# Mutating a nanobody against a GIY-YIG nuclease

Our target was a GIY-YIG nuclease from Alphaproteobacteria.

Target sequence: MSGGWVYIMTNRPDGTLYIGVTADLARRAFQHREPVGEGFTKRYGLRMLIWAEWHDSILLAIQREKTINHWRRSWKVALIVKNNPTWANLYGSLNI

Starting nanobody, numbered sequentially rather than by an antibody scheme: DVQLVESGGGLVQPGGSLRLSCAASGRSFRHRTMGWFRQAPGKAREFVVAINFLGTTHDAVSLEGRFTISRDNAKNTVYLQINSLRPEDTAVYYCASQGPIVGPPEFTVDTFPYWGQGTLVTVSS

Backbone model:
């Protein structure tokens, strides 16, 4: 079974958080930041990729995503800032 | 965790070329950013090049494109091709890895938690 990424998007440092799972992080991050077609560009408020973690099993990634989604906000923020204390947009690290 | 072992260092003439290898063991190699750093005698360890899981590369601008990183995911191996060697390239070269979490676009010692023991490259003067 293939693996997957658990990822977190936001609109600004310490902003609104969206947690998702994808097999293709670059494509999913691009869809959130650079939507296909003009109709989608203005609807995306969460454009910054701020955390992503690889799991060798998609089932484990889904379980991790569900676990993180149920956390208190303060725990979600602590997870993010441990690796990304400046809330840098990691889209540049992918250099798509 | 990963373990990293560099090889291929040695004595070379100015203007020559050298290819370093880094064998990685551990989980998730193909999804980690891998990098090369170097440390000349009496100097701080400095970033040379990195390659992410998509094959995108980043290099230190001051090295003028003489250093090329590549990866072979089937062999869990990272390579550094060094061309047009100069005496100032004399250093211990280190292979390094980020964790399975995508890191910020800052390639410093602090953003790479896993390191090999290094391999010495000496360029005669």
């Amino acid at each position: 079974m293939s693996g997957g990424w658990v990822y977190i998007m936001t609109n600004r440092p310490d902003g609104t958080l969206y947690i998702g799972v994808t097999a293709d992080l670059a494509r999913r991050a691009f869809q959130h930041r650079e939507p296909v077609g003009e109709g989608f560009t203005k609807r995306y408020g969460l454009r910054m990729l701020i955390w992503a973690e690889w799991h060798d099993s998609i089932l484990l990634a889904i379980q991790r995503e569900k676990t993180i989604n149920h956390w208190r906000r303060s725990w979600k923020v602590a997870l993010i800032v441990k690796n990304n204390p400046t809330w840098a947009n990691l889209y540049g690290s992918l250099n798509i | 965790d990963v373990q990293l072992v560099e090889s291929g260092g040695g004595l070379v003439q100015p203007g020559g070329s050298l290819r370093l290898s880094c064998a990685a063991s551990g989980r998730s190699f193909r999804h980690r950013t891998m990098g090369w750093f170097r440390q000349a005698p009496g100097k701080a360890r400095e970033f040379v090049v990195a390659i992410n899981f998509l094959g995108t590369t980043h290099d230190a601008v001051s090295l003028e494109g003489r250093f090329t990183i590549s990866r072979d995911n089937a062999k869990n191996t990272v390579y550094l091709q060094i061309n047009s060697l100069r005496p100032e390239d004399t250093a211990v070269y280190y292979c390094a890895s980020q964790g399975p979490i995508v890191g910020p676009p800052e390639f410093t010692v602090d953003t790479f938690p896993y390191w090999g023991q290094g391999t010495l490259v000496t360029v005669s003067s």

Every structure and outcome here is a computed prediction, untested by experiment.

## F53L/T56P

We began in CDR2 with F53L/T56P, which was predicted to diminish binding. The binder's F53 had rested against target W5 and L94, whereas leucine kept only W5. Proline at 56 retained threonine's contact with target N95 and added I96. That extra reach evidently did not compensate, and we kept the starting design as the parent sequence.

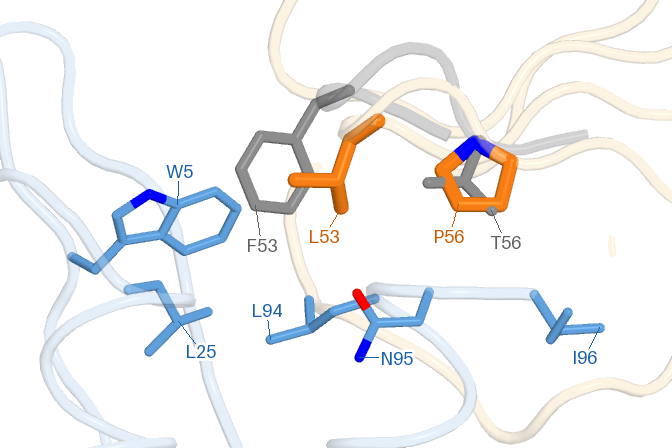
F53L/T56P near target W5, L94, N95 and I96, with old side chains in gray, new ones in orange and target residues in blue. In every panel, a dashed line is a polar contact in that particular model; the text goes by what most predictions agree on, which may be fewer bonds.

## F53L

On its own, F53L was inferior by the score. Leucine touched both target W5 and L94, as phenylalanine had, but the binder's S28 lost its hydrogen bond to target D56. A broad aromatic ring may fill this hydrophobic patch better than a smaller, branched side chain.

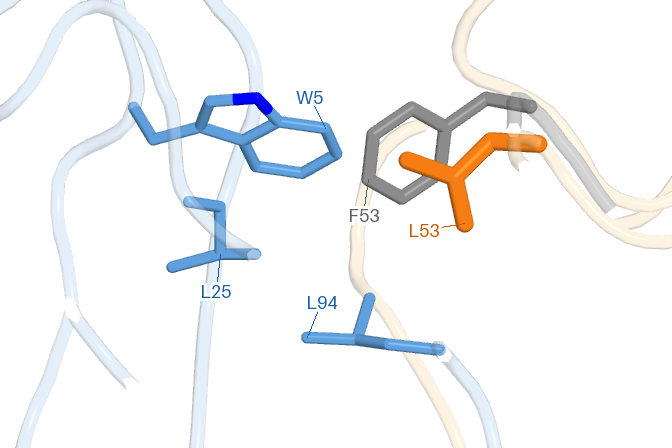
F53L beside target W5, L25 and L94.

## P104I

With P104I, in CDR3, predicted affinity decreased sharply. Proline had lain against target L90, but the variant could not be placed reliably, so we have no new contacts to compare. Proline restricts the backbone, and it may have helped hold the loop in shape.

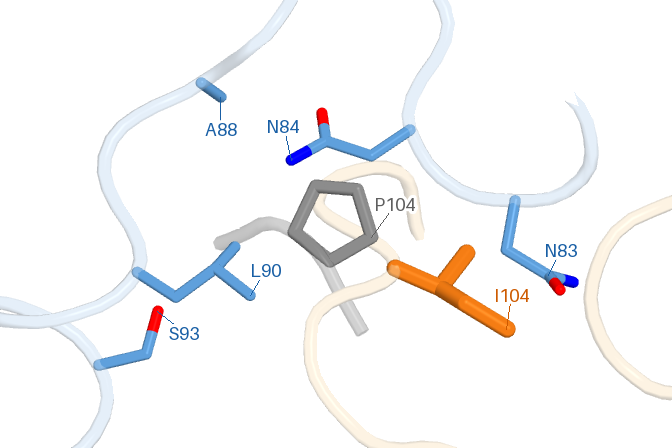
P104I among target N83, N84, A88, L90 and S93.

## R27G

The CDR1 mutation R27G left predicted affinity about level. Arginine had formed a salt bridge with target D56; glycine made no consistent contact, while the binder's S28 gained a hydrogen bond to target W54. Either the salt bridge contributed little or the new bond offset its loss. The parent sequence kept its arginine.

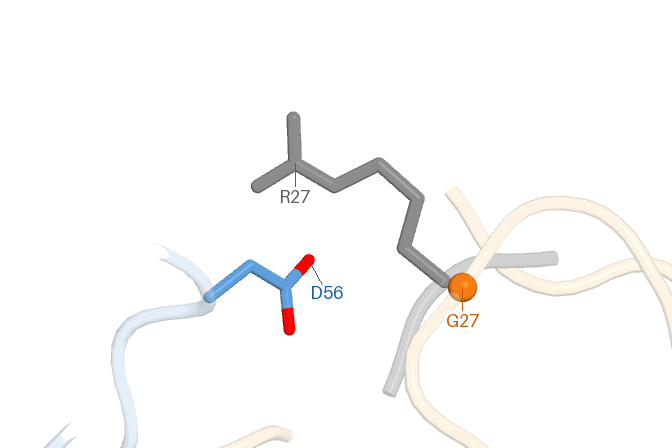
R27G next to target D56.

## S28N/I101L

The pair S28N/I101L was far inferior by the score. Before, the binder's S28 had hydrogen-bonded to target D56, and its I101 had leaned on target E53 and N83. Afterwards, the binding mode was uncertain. Asparagine is longer than serine and leucine branches further out than isoleucine, but we cannot tell which mattered.

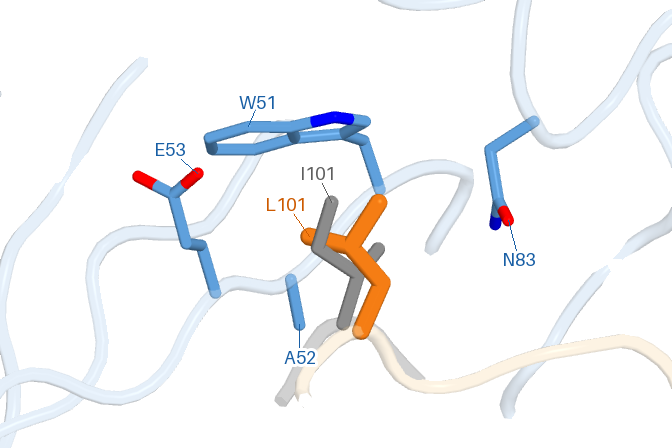
I101L with target W51, A52, E53 and N83.

## F53L/T56V

F53L/T56V was predicted to diminish binding greatly. No trustworthy arrangement emerged to replace the contacts of binder F53 with target W5 and L94, or of binder T56 with target N95. The setback exceeded that of F53L alone, suggesting that, at least alongside this leucine, exchanging threonine's hydroxyl for a methyl carried a cost.

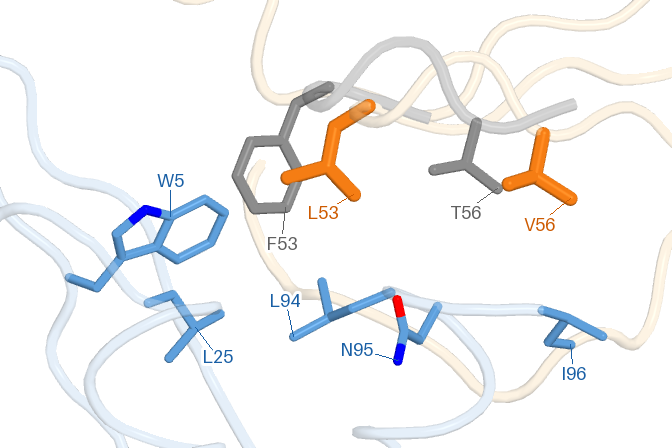
F53L/T56V near target W5, L25, L94, N95 and I96.

## S28K/P104M

Predicted affinity decreased steeply for S28K/P104M. The parent sequence had used S28 to hydrogen-bond to target D56 and P104 to cover target L90, whereas this variant's position was unresolved. Lysine might in principle pair with an aspartate, but nothing here showed it doing so, and either long, flexible replacement could have been responsible.

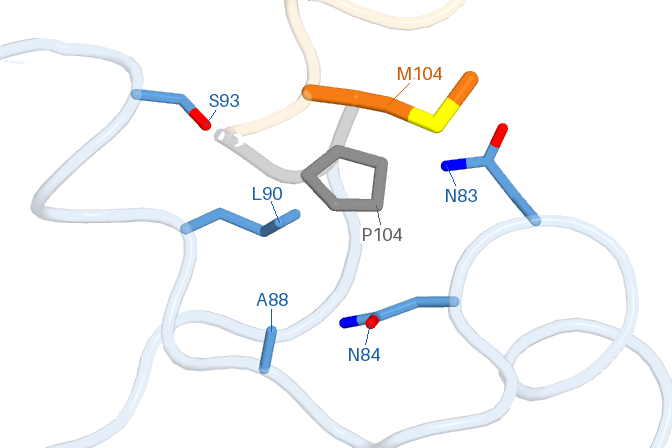
P104M, overlaid on the earlier design's pose, with target N83, N84, A88, L90 and S93.

## V102W/P104I

V102W/P104I, both in CDR3, was inferior to the parent sequence by the score. Tryptophan kept valine's contacts with target W5, A52, L90 and L94, including the backbone hydrogen bond to A52, and also reached L25, L49 and S93. Isoleucine at 104 met target N83 instead of L90.

Other contacts were added, but backbone hydrogen bonds from binder 102 to target N83 and from binder G103 to target S93 disappeared. Notice that the setback was milder than with P104I alone, so the large ring may have partly rescued the loop.

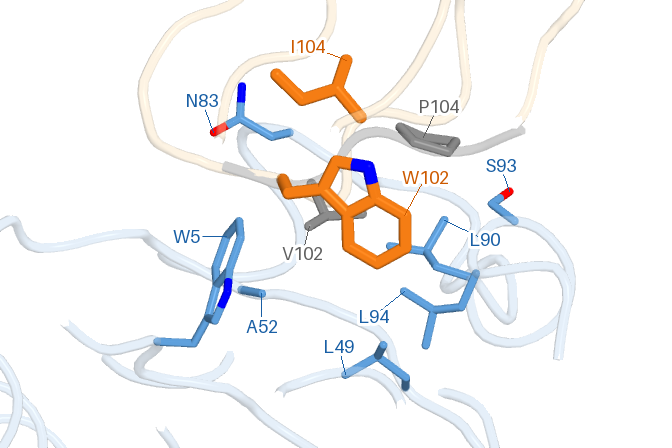
V102W/P104I amid target W5, L49, A52, N83, L90, S93 and L94.

## I101G

Removing a side chain with I101G made the design far inferior by the score. Isoleucine had sat against target E53 and N83, and with glycine the complex had no dependable geometry. Lost packing and a more flexible CDR3 backbone are both plausible causes.

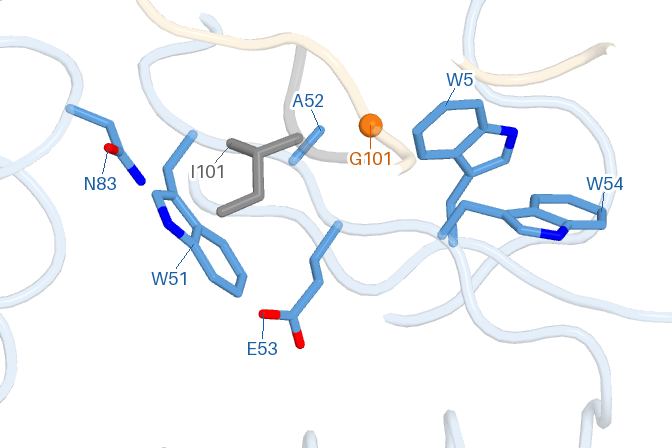
I101G near target W5, W51, A52, E53, W54 and N83.

## I101V

I101V was predicted to boost binding and became the parent sequence. Valine preserved the contacts with target E53 and N83 and added W51. The binder's T56 gained a hydrogen bond to the backbone of target L94, while its V102 lost one to target N83. Valine keeps isoleucine's beta branch, which suits an extended backbone, and being shorter it may have settled more closely against the target's strand.

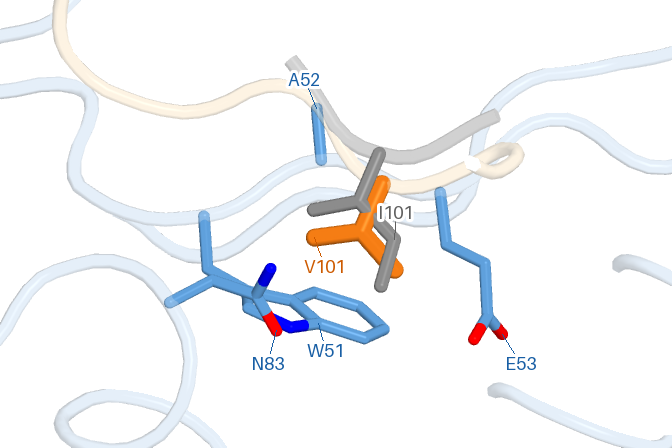
I101V against target W51, A52, E53 and N83.

## P100L/V102I

On that background, predicted affinity increased with P100L/V102I, and we carried both CDR3 mutations forward. Leucine at 100 maintained proline's backbone hydrogen bond with target W54 and also packed against that residue. Isoleucine at 102, like valine, touched target W5 and A52 and bonded to the A52 backbone.

Elsewhere, binder F53 lost a contact with target L25, and binder T56 its bond to target L94. Extra hydrophobic burial at target W54 is a reasonable explanation for the gain, though neither mutation was tested alone.

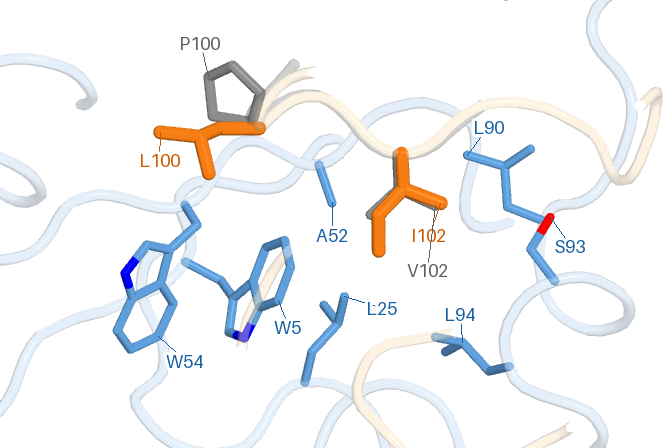
P100L/V102I with target W5, L25, A52, W54, L90, S93 and L94.

## G103S

G103S made no clear difference to the score and was not retained. Glycine's backbone had hydrogen-bonded to target S93; serine bonded to target N83 instead, and the binder's I102 picked up target L90. This looked like an even exchange of polar contacts, and it suggested that the CDR3 loop could accept a side chain here.

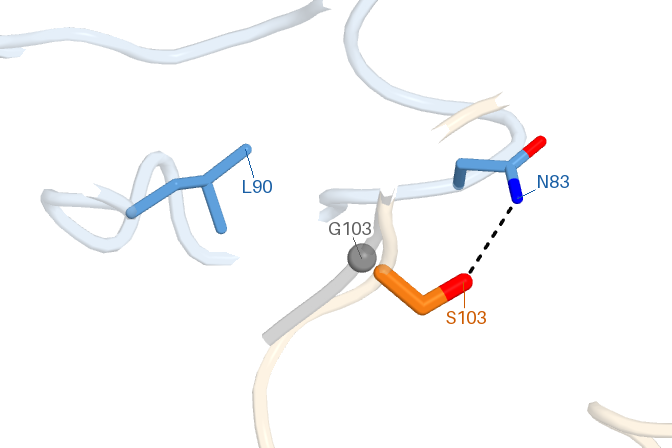
G103S beside target N83 and L90.

## L100M/P105I

The CDR3 variant L100M/P105I was predicted to diminish binding. Methionine reproduced leucine's packing and backbone bond with target W54, and isoleucine pressed against target S93, which proline had only grazed. These contacts do not explain the decline, although both replacements are more flexible than the residues they displaced.

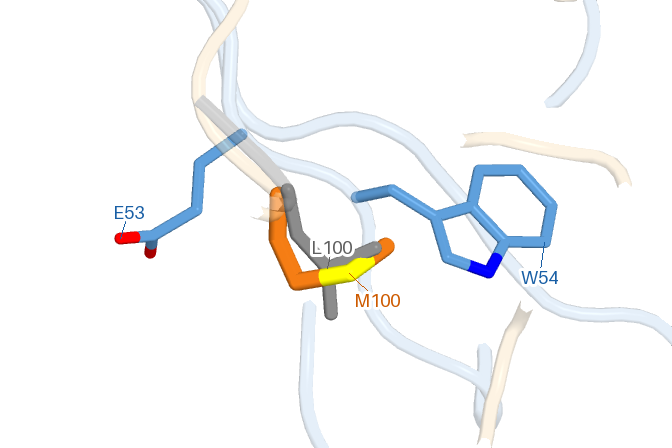
L100M next to target E53 and W54.

## P105T

With P105T alone, predicted affinity was essentially unchanged, and the parent sequence stayed. Threonine made fuller contact with target S93 than proline had, to no evident benefit. So proline did not appear essential at this CDR3 position.

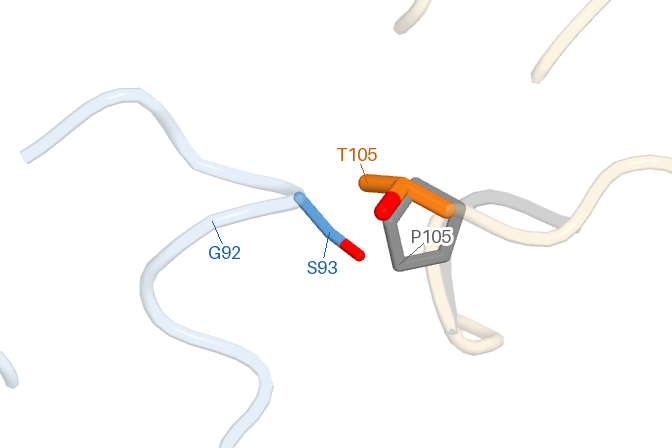
P105T near target G92 and S93.

## L54V/G103L

L54V/G103L was superior by the score and became the parent sequence. In CDR2, valine kept leucine's contact with target L94 and added I96. In CDR3, leucine at 103 gave up glycine's backbone bond to target S93 and lay against N83.

Other binder residues gained too: F53 regained target L25, I102 touched target L90, and T56 hydrogen-bonded to the backbone of target S93. Both loops may have seated more snugly, but we cannot divide the credit between the mutations.

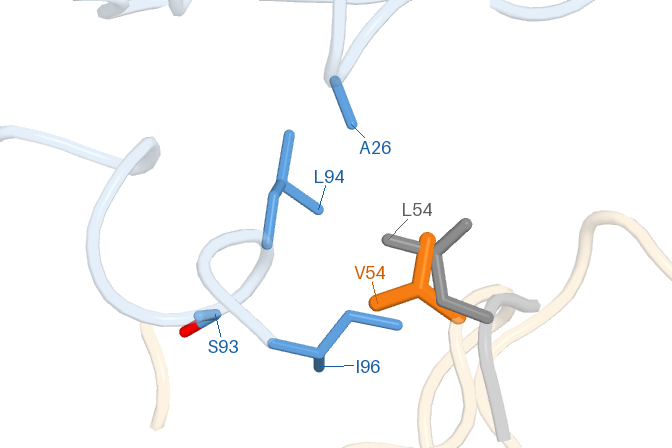
L54V with target A26, S93, L94 and I96.

## N52L/I102F

N52L/I102F scored about the same as the parent sequence and was not adopted. In CDR2, leucine replaced asparagine's hydrogen bond to the backbone of target S93 with simple packing, and binder T56 lost its bond there too. Phenylalanine at 102 kept isoleucine's contacts and extended to target S93 and L94. Added hydrophobic contact may have balanced the lost hydrogen bonds.

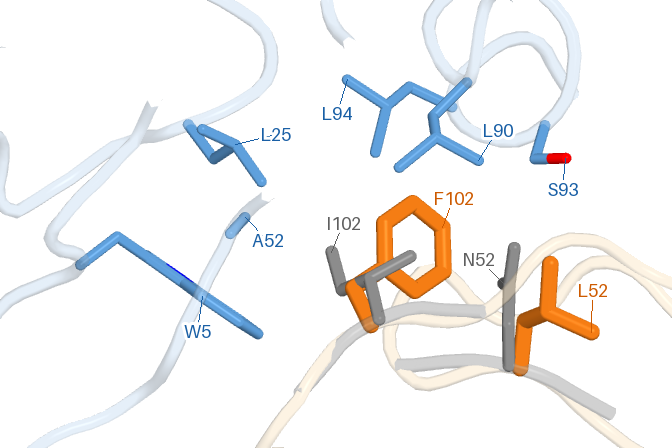
N52L/I102F among target W5, L25, A52, L90, S93 and L94.

## V54Y/L100I

For V54Y/L100I, predicted affinity decreased substantially. Tyrosine kept target L94 but left I96, touching A26 and hydrogen-bonding to its backbone. Isoleucine at 100 retained the backbone bond with target W54, yet packed against E53 instead.

Binder H31 gained a hydrogen bond to target W54, while binder F53 lost target L25 and binder T56 its bond to target S93. The new polar contacts apparently could not make up for the disturbed packing, though either mutation could have driven the loss.

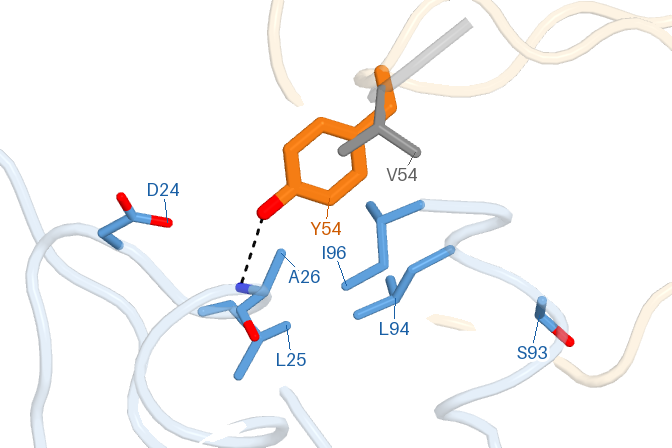
V54Y near target D24, L25, A26, S93, L94 and I96.

## L103T/P104L

L103T/P104L was inferior by the score. Leucine at 103 had rested on target N83, whereas the smaller threonine only brushed N83 and L90. At 104, proline had spanned target N84, A88 and L90, and leucine missed N84. Thinner packing or a less constrained CDR3 could account for the result.

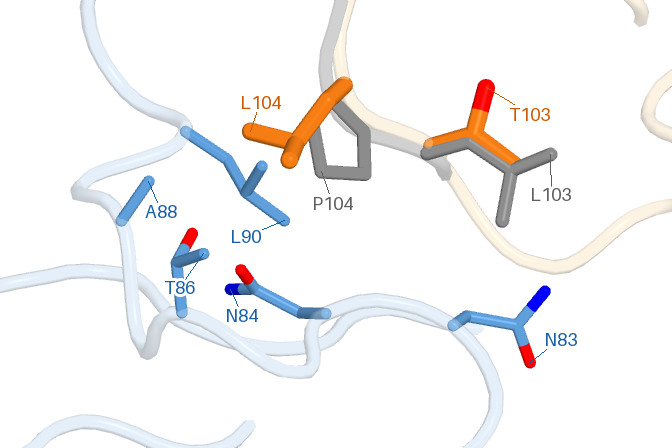
L103T/P104L with target N83, N84, T86, A88 and L90.

## H31W/L100V

H31W/L100V was predicted to diminish binding. Tryptophan in CDR1 touched target W5 and W54, just as histidine had, and valine at 100 kept leucine's packing and backbone bond with target W54. With the same partners before and after, the contacts leave the decline unexplained.

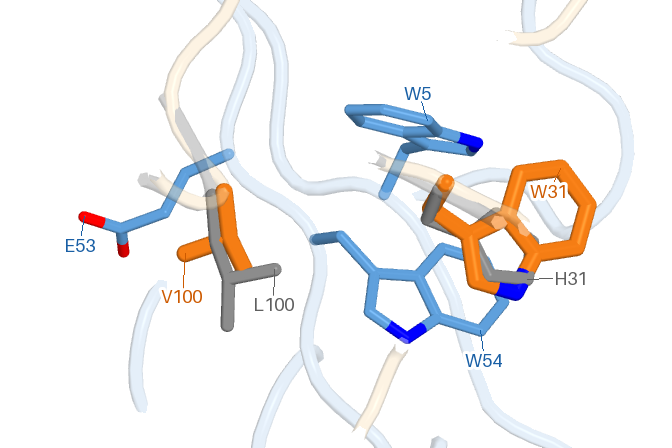
H31W/L100V beside target W5, E53 and W54.

## What the predictions favor

The best design overall carried L54V/P100L/I101V/V102I/G103L. It was far superior to the start by the score, and its interface was predicted with confidence.

Final sequence: DVQLVESGGGLVQPGGSLRLSCAASGRSFRHRTMGWFRQAPGKAREFVVAINFVGTTHDAVSLEGRFTISRDNAKNTVYLQINSLRPEDTAVYYCASQGLVILPPEFTVDTFPYWGQGTLVTVSS

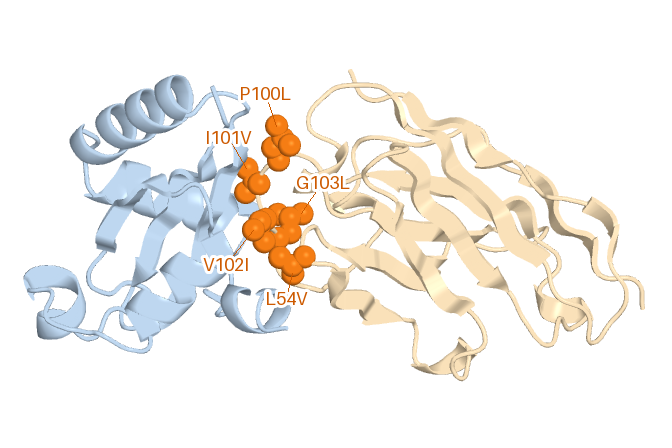
The whole final complex, with the target in pale blue, the binder in pale orange and side chains differing from the start as orange spheres.

So what does this target want? The predictions favor a CDR3 running along the target's strand, with backbone hydrogen bonds from binder 100 to target W54 and from binder 102 to target A52. Its side chains should be hydrophobic: leucine at 100 against target W54, valine at 101 against W51, E53 and N83, and isoleucine at 102 against W5, A52 and L90. Leucine at 103 covered target N83, and proline at 104 fitted against N84, A88 and L90. Of the adopted mutations, only I101V was tested alone.

In CDR2, the predictions favor phenylalanine at 53 against target W5, L25 and L94, and a compact valine at 54 against target L94 and I96, with binder N52 and T56 bonding to the backbone of target S93. In CDR1, H31 lay against target W5 and W54, and S28 bonded to target D56. The binder's R27 salt bridge and P105 appeared dispensable.

The clearest things to avoid are glycine at binder 101, leucine at 53 and replacing proline at 104. Variants that changed binder S28, replaced L100 or put tyrosine at 54 also lowered predicted affinity, though always with a second mutation. Larger aromatic residues and extra contacts brought no net gain in the combinations tried, and the predictions instead favor moderately sized hydrophobic side chains that fit closely while preserving the backbone pairing.